Researcher: What is the starting design, and how does it sit on its target?

Modeller: It is an antibody Fv against a DUF1971 domain-containing protein from Sphingopyxis, possibly just one domain of that protein. The structures and binding effects here, however plausible, are computed rather than measured.

Researcher: These are the sequences, numbered sequentially along each chain rather than by an antibody scheme.

Target: MRGARLPDDCAAYRRLGPFTTATLPPGLLRAHALKPGCCGLATIAAGHIGIVWEDAPDRSIRLGAGDNIVIAPERRHHIAVDGEFTLEIGLNRQSESAVVESAAAKA

Starting Fv: VH: EVQLVESGGGLVQPGGSLRLSCAASGFTFSSYYMTWVRQAPGKGLEWVSYIQPSGRYTYYADSVKGRFTISRDNSKNTLYLQMNSLRAEDTAVYYCARIVVTPKKWASDVWGQGTLVTVSS VL: DIQMTQSPSSLSASVGDRVTITCQASQDIDRSLNWYQQKPGKAPKLLIYDASSLETGVPSRFSGSGSGTDFTFTISSLQPEDIATYYCQQVWFNSLTFGQGTKVEIK

A model of the two together, with the target as the first chain:
């Protein structure tokens, strides 16, 4: 997936990573979600990862270098890995929300 | 009949070295993460180190980083902890445990009975 | 750098009492929290994983709840065999940190 863009009402407030196979926190490999009002922009700099949606595991997606994806608030998911990768995560706050930090900020 | 048995504990002087072993049986050792957890006399549990199934990636508590090395030999179903530059505060019972890892579970479900390491002048 | 703080450090209760132990994480860990029981002279035993999931063979009087930073472990009706020290453990970060433990005794 290439050229994904954040919704116009999202503003970046924190960056996580870069993460590699060696440094990725175990929590990102487990089912988790972003807090209300927080969306994530995952960008693959090298290698491949998968995103598995807990509510629709048959719609999981594989991302490679140069791809990005927007992760909606509160949608439970996990990262699937099969090899070496480099992943960057941008955390973004929606302008219509009074929400506090997302779960992903703890990565 | 899953079993983990630690060995190699004993008395050692400060600055010395010791190698712990953990023999695994009753399960496919090479498919599991493995960890060392220690407990000083009268104290709580302290995570020491864990290792991925292939042995390629290893992780350490700050208190032991640079002094301890976790490793595994999957052909012998054995986990190791090489402990160098030992200090009095490393005195503890050392447990090995396997870690079950799935998207919904990351937990140490089987533990050995421990081996005592005493670091004393 | 993540700290796990249990409360209380010790408690004494009667058989049949409801016992509650809390665990606070210094950072959001989603549901990446385990509870272990350690009886005197024995290795730890896994009771609860993923904050609230009961390990196979563990009596239903044990339960866990919470997400984020605040977690609760409950024994609904304390039994004599429940004399032990109980530990929480976070497994979101690579450091797999334990709480300091809660000693439970029968009065």
């Amino acid at each position: 997936m290439r050229g994904a863009r954040l919704p116009d009402d999202c503003a970046a407030y924190r960056r996580l990573g870069p993460f590699t196979t060696a440094t990725l926190p175990p929590g990102l490999l487990r089912a988790h979600a972003l807090k209300p009002g927080c969306c994530g922009l995952a960008t693959i700099a090298a290698g491949h990862i998968g995103i598995v949606w807990e509510d629709a595991p048959d719609r999981s997606i594989r991302l490679g270098a140069g791809d990005n994806i927007v992760i909606a608030p509160e949608r439970r998911h996990h990262i699937a890995v099969d090899g070496e990768f480099t992943l960057e995560i941008g955390l973004n706050r929606q302008s219509e929300s009074a929400v506090v930090e997302s779960a992903a900020a703890k990565a | 009949e899953v079993q983990l048995v630690e060995s190699g504990g004993g008395l050692v002087q400060p600055g010395g070295s010791l190698r712990l072993s953990c023999a695994a049986s009753g399960f496919t050792f090479s498919s599991y993460y493995m960890t060392w957890v220690r407990q000083a006399p009268g104290k709580g549990l302290e995570w020491v180190s864990y290792i991925q199934p292939s042995g390629r990636y290893t992780y350490y508590a700050d208190s032991v980083k640079g002094r301890f090395t976790i490793s595994r030999d999957n052909s012998k179903n054995t986990l190791y902890l090489q402990m160098n530059s030992l200090r009095a505060e490393d005195t503890a019972v050392y447990y090995c445990a396997r870690i079950v890892v799935t998207p919904k579970k990351w937990a140490s479900d089987v533990w050995g009975q421990g081996t005592l390491v005493t670091v004393s002048s | 750098d993540i700290q796990m703080t249990q409360s209380p450090s010790s408690l004494s209760a009667s058989v049949g009492d409801r016992v509650t132990i809390t665990c606070q994480a210094s950072q959001d860990i989603d549901r990446s929290l385990n509870w272990y029981q350690q009886k005197p002279g024995k290795a730890p035993k896994l009771l609860i994983y993923d904050a609230s999931s009961l390990e196979t063979g563990v009596p239903s009087r044990f339960s866990g709840s919470g997400s984020g930073t605040d977690f609760t472990f409950t024994i609904s009706s304390l039994q004599p065999e429940d004399i032990a020290t109980y530990y929480c453990q976070q497994v979101w970060f690579n450091s797999l940190t334990f709480g300091q433990g809660t000693k439970v005794e029968i009065k």

Modeller: The Fv sits over a short target helix, Pro26 to Leu29, and its flanking loops. VL Trp92 lies against the target's Gly27, Leu28 and His32, and VH Trp106 against its Pro26 and Arg30. That arginine also pairs with VL Asp50 and hydrogen-bonds to VL Ser32. On one side, VL Asp30 pairs with target Arg76. On the other, VH Tyr57 and Tyr59 meet the target's Thr21 and Ala22 region. Each round is compared with the template, the best design so far.

Researcher: Is the VL Ser32Gly variant predicted to bind better, worse or the same as the starting design?

Modeller: Worse, so the template stays. The serine in CDR-L1 hydrogen-bonds to target Arg30, whereas glycine has no hydroxyl and only grazes it. Other contacts shift, including a new backbone hydrogen bond from VL Arg31 to that arginine, but apparently do not compensate.

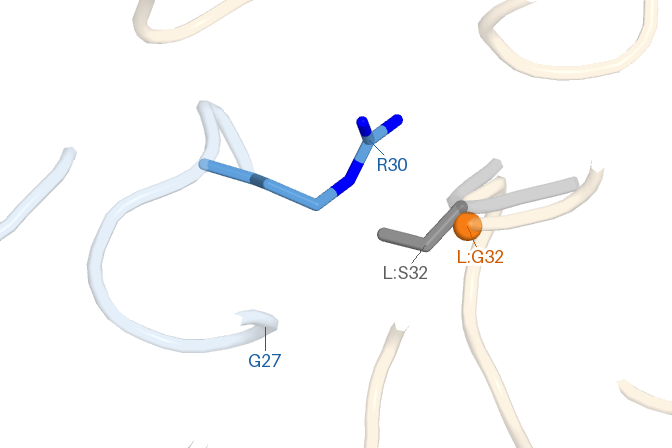
VL Ser32Gly near target Gly27 and Arg30, with the old side chain in gray, the new in orange and target residues in blue. These views use one predicted model apiece and draw its polar contacts as dashes; the discussion ignores those that don't recur across predictions.

Researcher: Predicted gain, loss or no change from VH Lys105Arg with VL Phe93Tyr?

Modeller: A loss, and neither is kept. Either side chain at VH 105, in CDR-H3, only brushes target Arg30. In CDR-L3, VL Phe93 rests on target Ala107, while the tyrosine gives that up for faint contact with target Pro25 and Pro26. VL Asp28 and Trp92 also stop resting on target Lys106. Poorer packing may matter, but the two mutations cannot be separated.

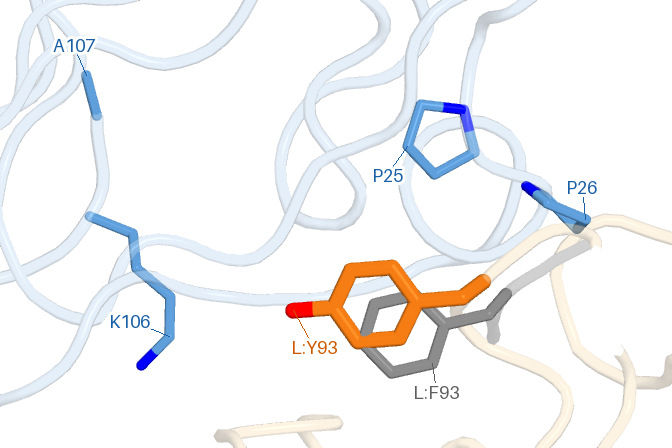
VL Phe93Tyr with target Pro25, Pro26, Lys106 and Ala107.

Researcher: Would dropping VH Lys104Gln with VL Asp50Glu mean missing a better binder?

Modeller: Yes, the pair is predicted to bind better, and it becomes the template. VH 104, in CDR-H3, skims target Arg30 and Glu54 both before and after. VL 50, in CDR-L2, keeps its salt bridge to that arginine. The longer glutamate may reach it more comfortably, or removing the lysine may ease repulsion, but the contacts do not settle which.

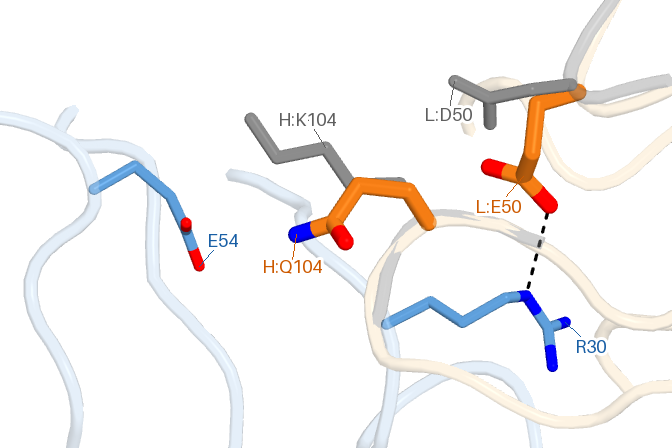
VH Lys104Gln and VL Asp50Glu with target Arg30 and Glu54.

Researcher: Tell me whether VH Tyr59Asp leaves predicted binding better or worse than the template's.

Modeller: Far worse, so it is set aside. This CDR-H2 tyrosine lies against target Ala22 and hydrogen-bonds to its backbone. The variant cannot be placed reliably on the target, so its contacts are unknown. Aspartate is probably too short for either job, and it brings a charge where a ring used to sit.

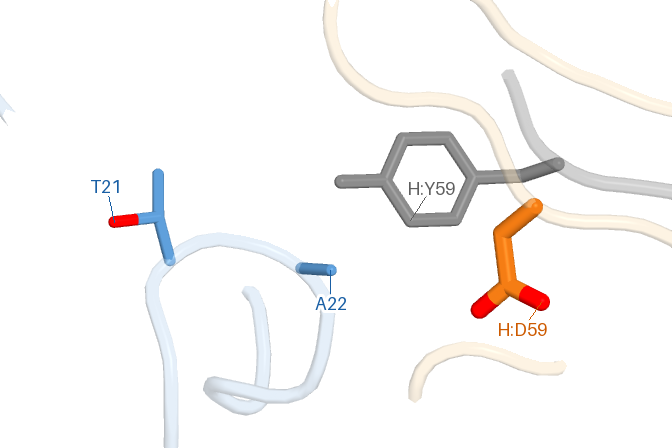
VH Tyr59Asp with target Thr21 and Ala22.

Researcher: Does VH Tyr50Leu with VL Asn94Asp leave the expected affinity intact?

Modeller: No, it is predicted to fall steeply, and the template stands. VH Tyr50, in CDR-H2, only just reaches target Pro26. VL Asn94, in CDR-L3, rests on that proline and hydrogen-bonds to the backbone of target Thr23. No trustworthy arrangement emerges for the variant. Aspartate lacks asparagine's hydrogen-bond donor and may be costly to bury, though the leucine could also be responsible.

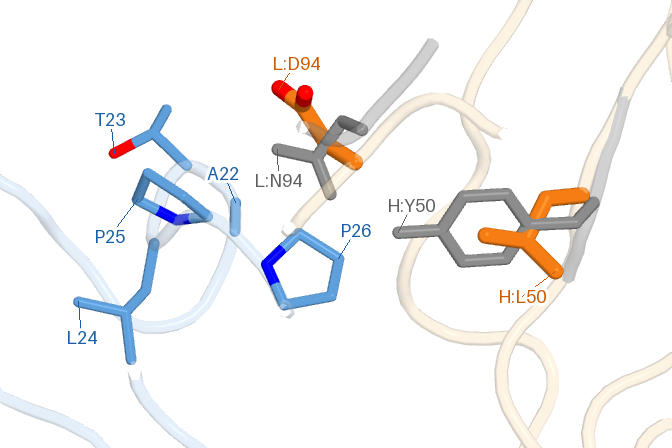
VL Asn94Asp and VH Tyr50Leu, laid onto the template's pose, with target Ala22 to Pro26.

Researcher: What does VL Asp30Tyr with VL Glu50Ile do to predicted affinity?

Modeller: It reduces it sharply, so both are discarded. In the template, VL Asp30 pairs with target Arg76, touches target His32 and hydrogen-bonds to the backbone of target Ala33, while VL Glu50 pairs with target Arg30. How the variant would sit is uncertain. Taking away the acidic partners of these arginines is a likely cause, though neither mutation is isolated.

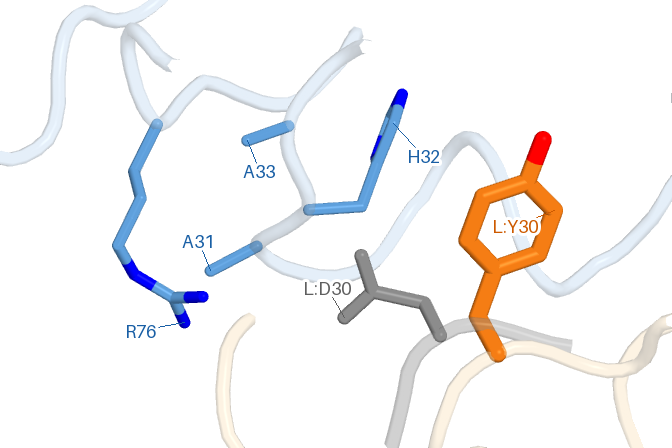
VL Asp30Tyr with target Ala31, His32, Ala33 and Arg76.

Researcher: Is the variant with VH Tyr50Asn and VL Asn94Gln expected to bind better, worse or the same?

Modeller: About the same, so the template is unchanged. VH Asn50 has no lasting contact with the target, though the tyrosine had little to lose. VL Gln94 still lies against target Pro26 but lacks the hydrogen bond to target Thr23. Unless the mutations offset each other, neither that bond nor the VH 50 ring seems essential.

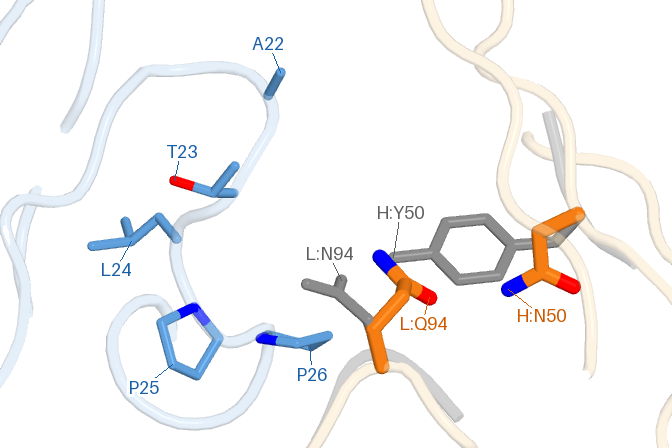
VL Asn94Gln and VH Tyr50Asn with target Ala22 to Pro26.

Researcher: Gain, loss or no change in modelled binding from VL Arg31Lys?

Modeller: No real change, and it is not adopted. The CDR-L1 arginine sits near target Arg76, placing two positive charges close together. Lysine makes no persistent target contact. That looks like relief, but lysine is still positive, and the repulsion may have been mild anyway.

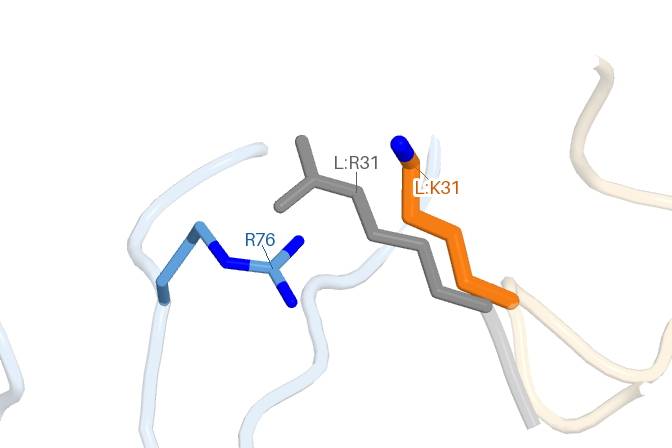
VL Arg31Lys with target Arg76.

Researcher: If VH Gln104Arg is left out, is a better binder being missed?

Modeller: No, it is predicted to bind about equally, so glutamine stays. Where glutamine only skims target Arg30 and Glu54, arginine forms a salt bridge with that glutamate. A salt bridge on the fringe of an interface often yields little, because both charges are already comfortable in water, and that may be so here.

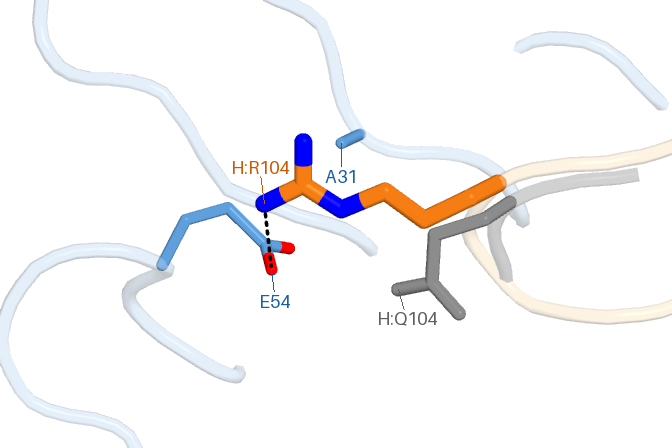
VH Gln104Arg with target Ala31 and Glu54.

Researcher: Does VH Tyr50Phe with VL Phe93Tyr leave predicted binding better or worse?

Modeller: Worse, and the template holds. VH 50 loses its faint touch on target Pro26, while VL 93 grazes that proline with either ring. These contacts do little to explain the decline. VL Phe93Tyr has now appeared in two losing pairs, which makes it suspect, but it has not been seen alone.

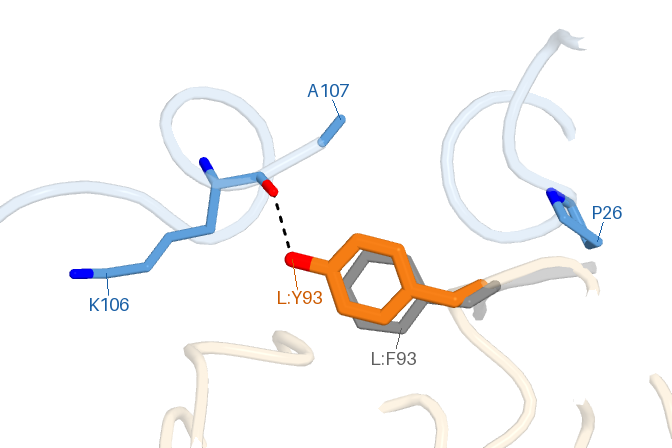
VL Phe93Tyr with target Pro26, Lys106 and Ala107.

Researcher: Is the computed affinity intact after VL Glu50Thr?

Modeller: No, the predicted drop is large, so glutamate remains. Threonine still touches target Arg30 but cannot form the salt bridge. The arginine also loses its contact with VH Trp106 and its hydrogen bond to the backbone of VL Val91. This single mutation suggests that the acid holds the arginine in place for its other partners, and it fits the earlier loss with isoleucine here.

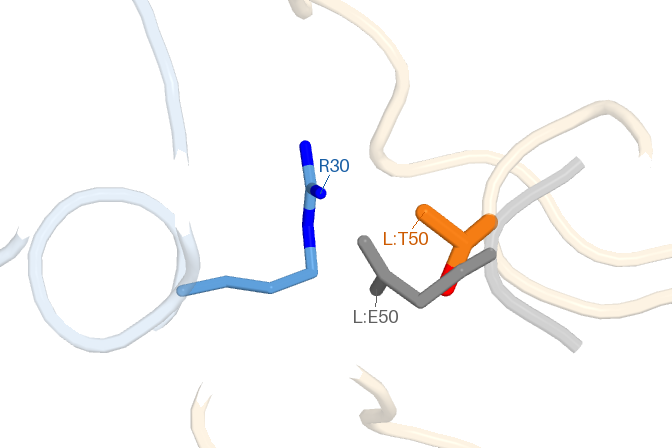
VL Glu50Thr with target Arg30.

Researcher: What do VL Val91Tyr and VL Trp92Ala together do to expected affinity?

Modeller: They cut it severely in the prediction, and neither goes forward. In CDR-L3, VL Val91 hydrogen-bonds through its backbone to target Arg30. VL Trp92 covers target Gly27, Leu28 and His32, with a backbone hydrogen bond to the glycine. The variant finds no dependable placement. Alanine cannot replace that broad ring, and tyrosine may crowd the arginine, so either could contribute.

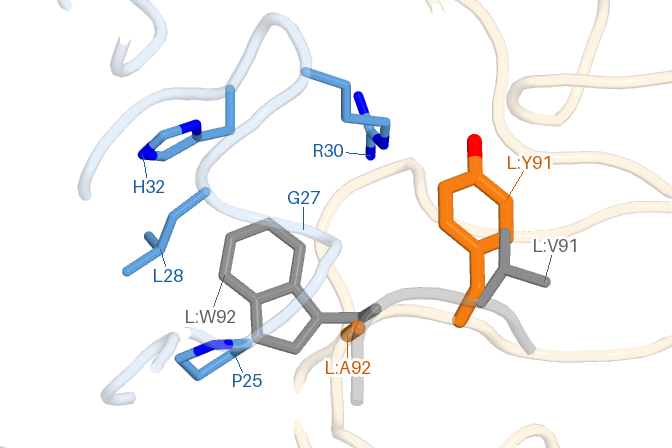
VL Trp92Ala and VL Val91Tyr with target Pro25, Gly27, Leu28, Arg30 and His32.

Researcher: Is VH Trp106Phe predicted to bind better, worse or the same as the template?

Modeller: Better, and it is carried forward. Both rings lie against target Pro26 and Arg30 from CDR-H3, and an aromatic face suits proline and the flat end of arginine. The smaller ring may fit more easily, but the contacts do not explain the gain. The only other shift is that VH Tyr59 stops resting on target Ala22.

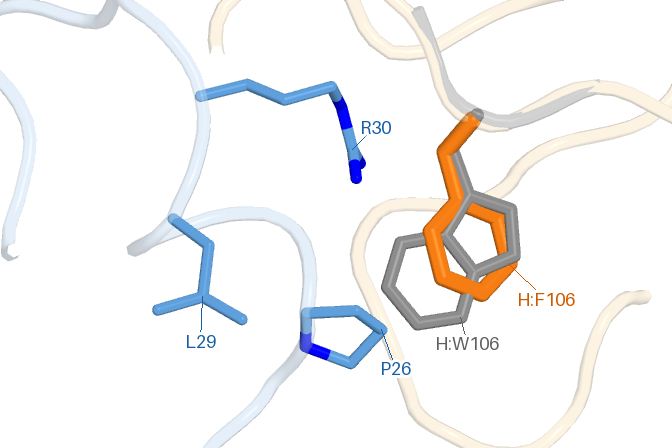
VH Trp106Phe with target Pro26, Leu29 and Arg30.

Researcher: Predicted gain, loss or no change from VH Phe106Leu with VL Ser32Gly?

Modeller: A loss, so the template keeps phenylalanine and serine. Leucine still contacts target Pro26 and Arg30, but glycine again forfeits the hydrogen bond to that arginine. VL Asp30 turns to pair with it, leaving target Arg76 and Ala33, and the VL Val91 backbone bond goes too. VH Val101 gains contact with target Leu29. Since the glycine was unfavorable alone, the leucine's own effect is unclear.

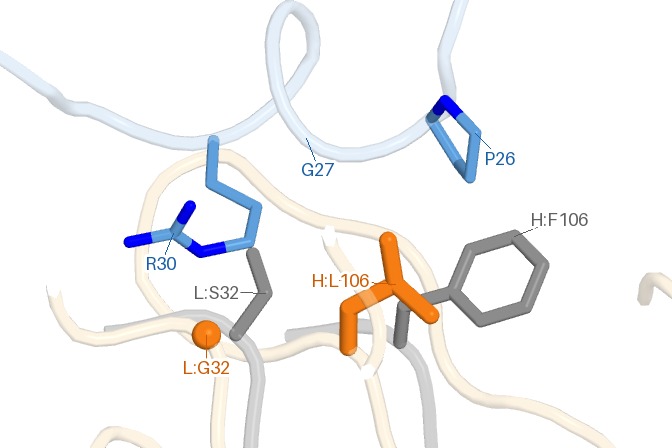
VH Phe106Leu and VL Ser32Gly with target Pro26, Gly27 and Arg30.

Researcher: Would passing over VL Asn94His mean missing a better binder?

Modeller: Yes, its predicted binding is better, and it becomes the template. Histidine keeps the contact with target Pro26 and the hydrogen bond to the target's Thr23 backbone, and also bonds to the Leu24 backbone. VH Tyr59 settles against target Ala22 again. A compact polar ring plausibly serves both the proline and the loop backbone better than asparagine or glutamine.

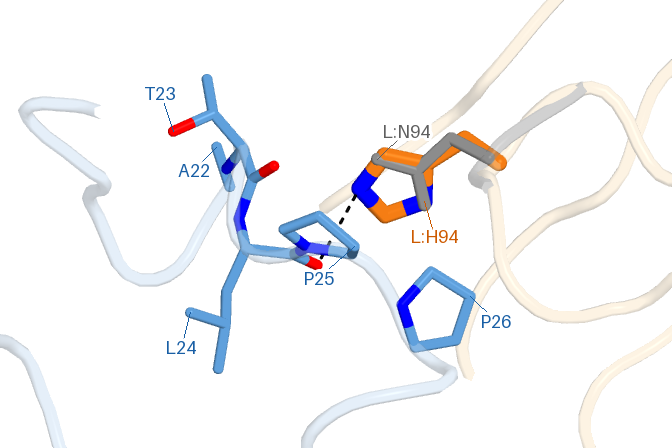
VL Asn94His with target Ala22 to Pro26.

Researcher: Which design comes out best overall?

Modeller: This latest template, which carries VH Lys104Gln, VH Trp106Phe, VL Asp50Glu and VL Asn94His. It is predicted to bind far better than the start, with a confidently modelled interface.

Final Fv: VH: EVQLVESGGGLVQPGGSLRLSCAASGFTFSSYYMTWVRQAPGKGLEWVSYIQPSGRYTYYADSVKGRFTISRDNSKNTLYLQMNSLRAEDTAVYYCARIVVTPQKFASDVWGQGTLVTVSS VL: DIQMTQSPSSLSASVGDRVTITCQASQDIDRSLNWYQQKPGKAPKLLIYEASSLETGVPSRFSGSGSGTDFTFTISSLQPEDIATYYCQQVWFHSLTFGQGTKVEIK

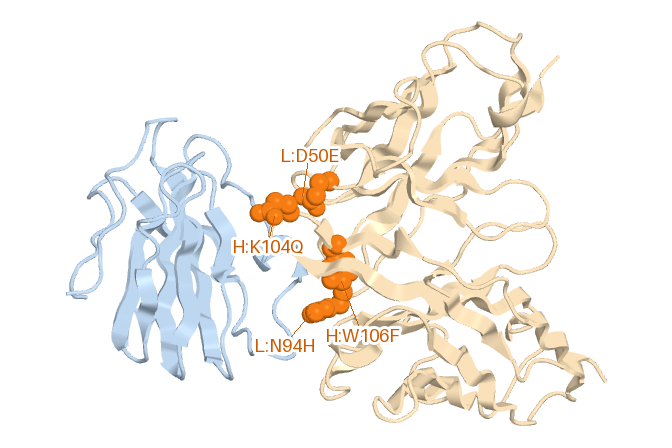
The whole final complex, with the target in pale blue, the Fv in pale orange and side chains that differ from the start as orange spheres.

Researcher: So what does this target want from a binder?

Modeller: The predictions favor surrounding target Arg30 with an acid at VL 50, a serine hydroxyl at VL 32 and the backbone of VL Val91. Around the target helix they favor rings: phenylalanine at VH 106, histidine at VL 94 and probably tryptophan at VL 92. On the flanks, they support keeping VH Tyr59 against target Ala22 and, less certainly, VL Asp30 facing target Arg76.

They disfavor losing the charge at VL 50, glycine at VL 32 and aspartate at VH 59. Aspartate at VL 94 and tyrosine at VL 93 also merit caution, although both appear only in pairs. Adding a salt bridge at VH 104 or swapping basic residues at VL 31 brings little predicted benefit, so the fit around the target's Pro26 and Arg30 comes first.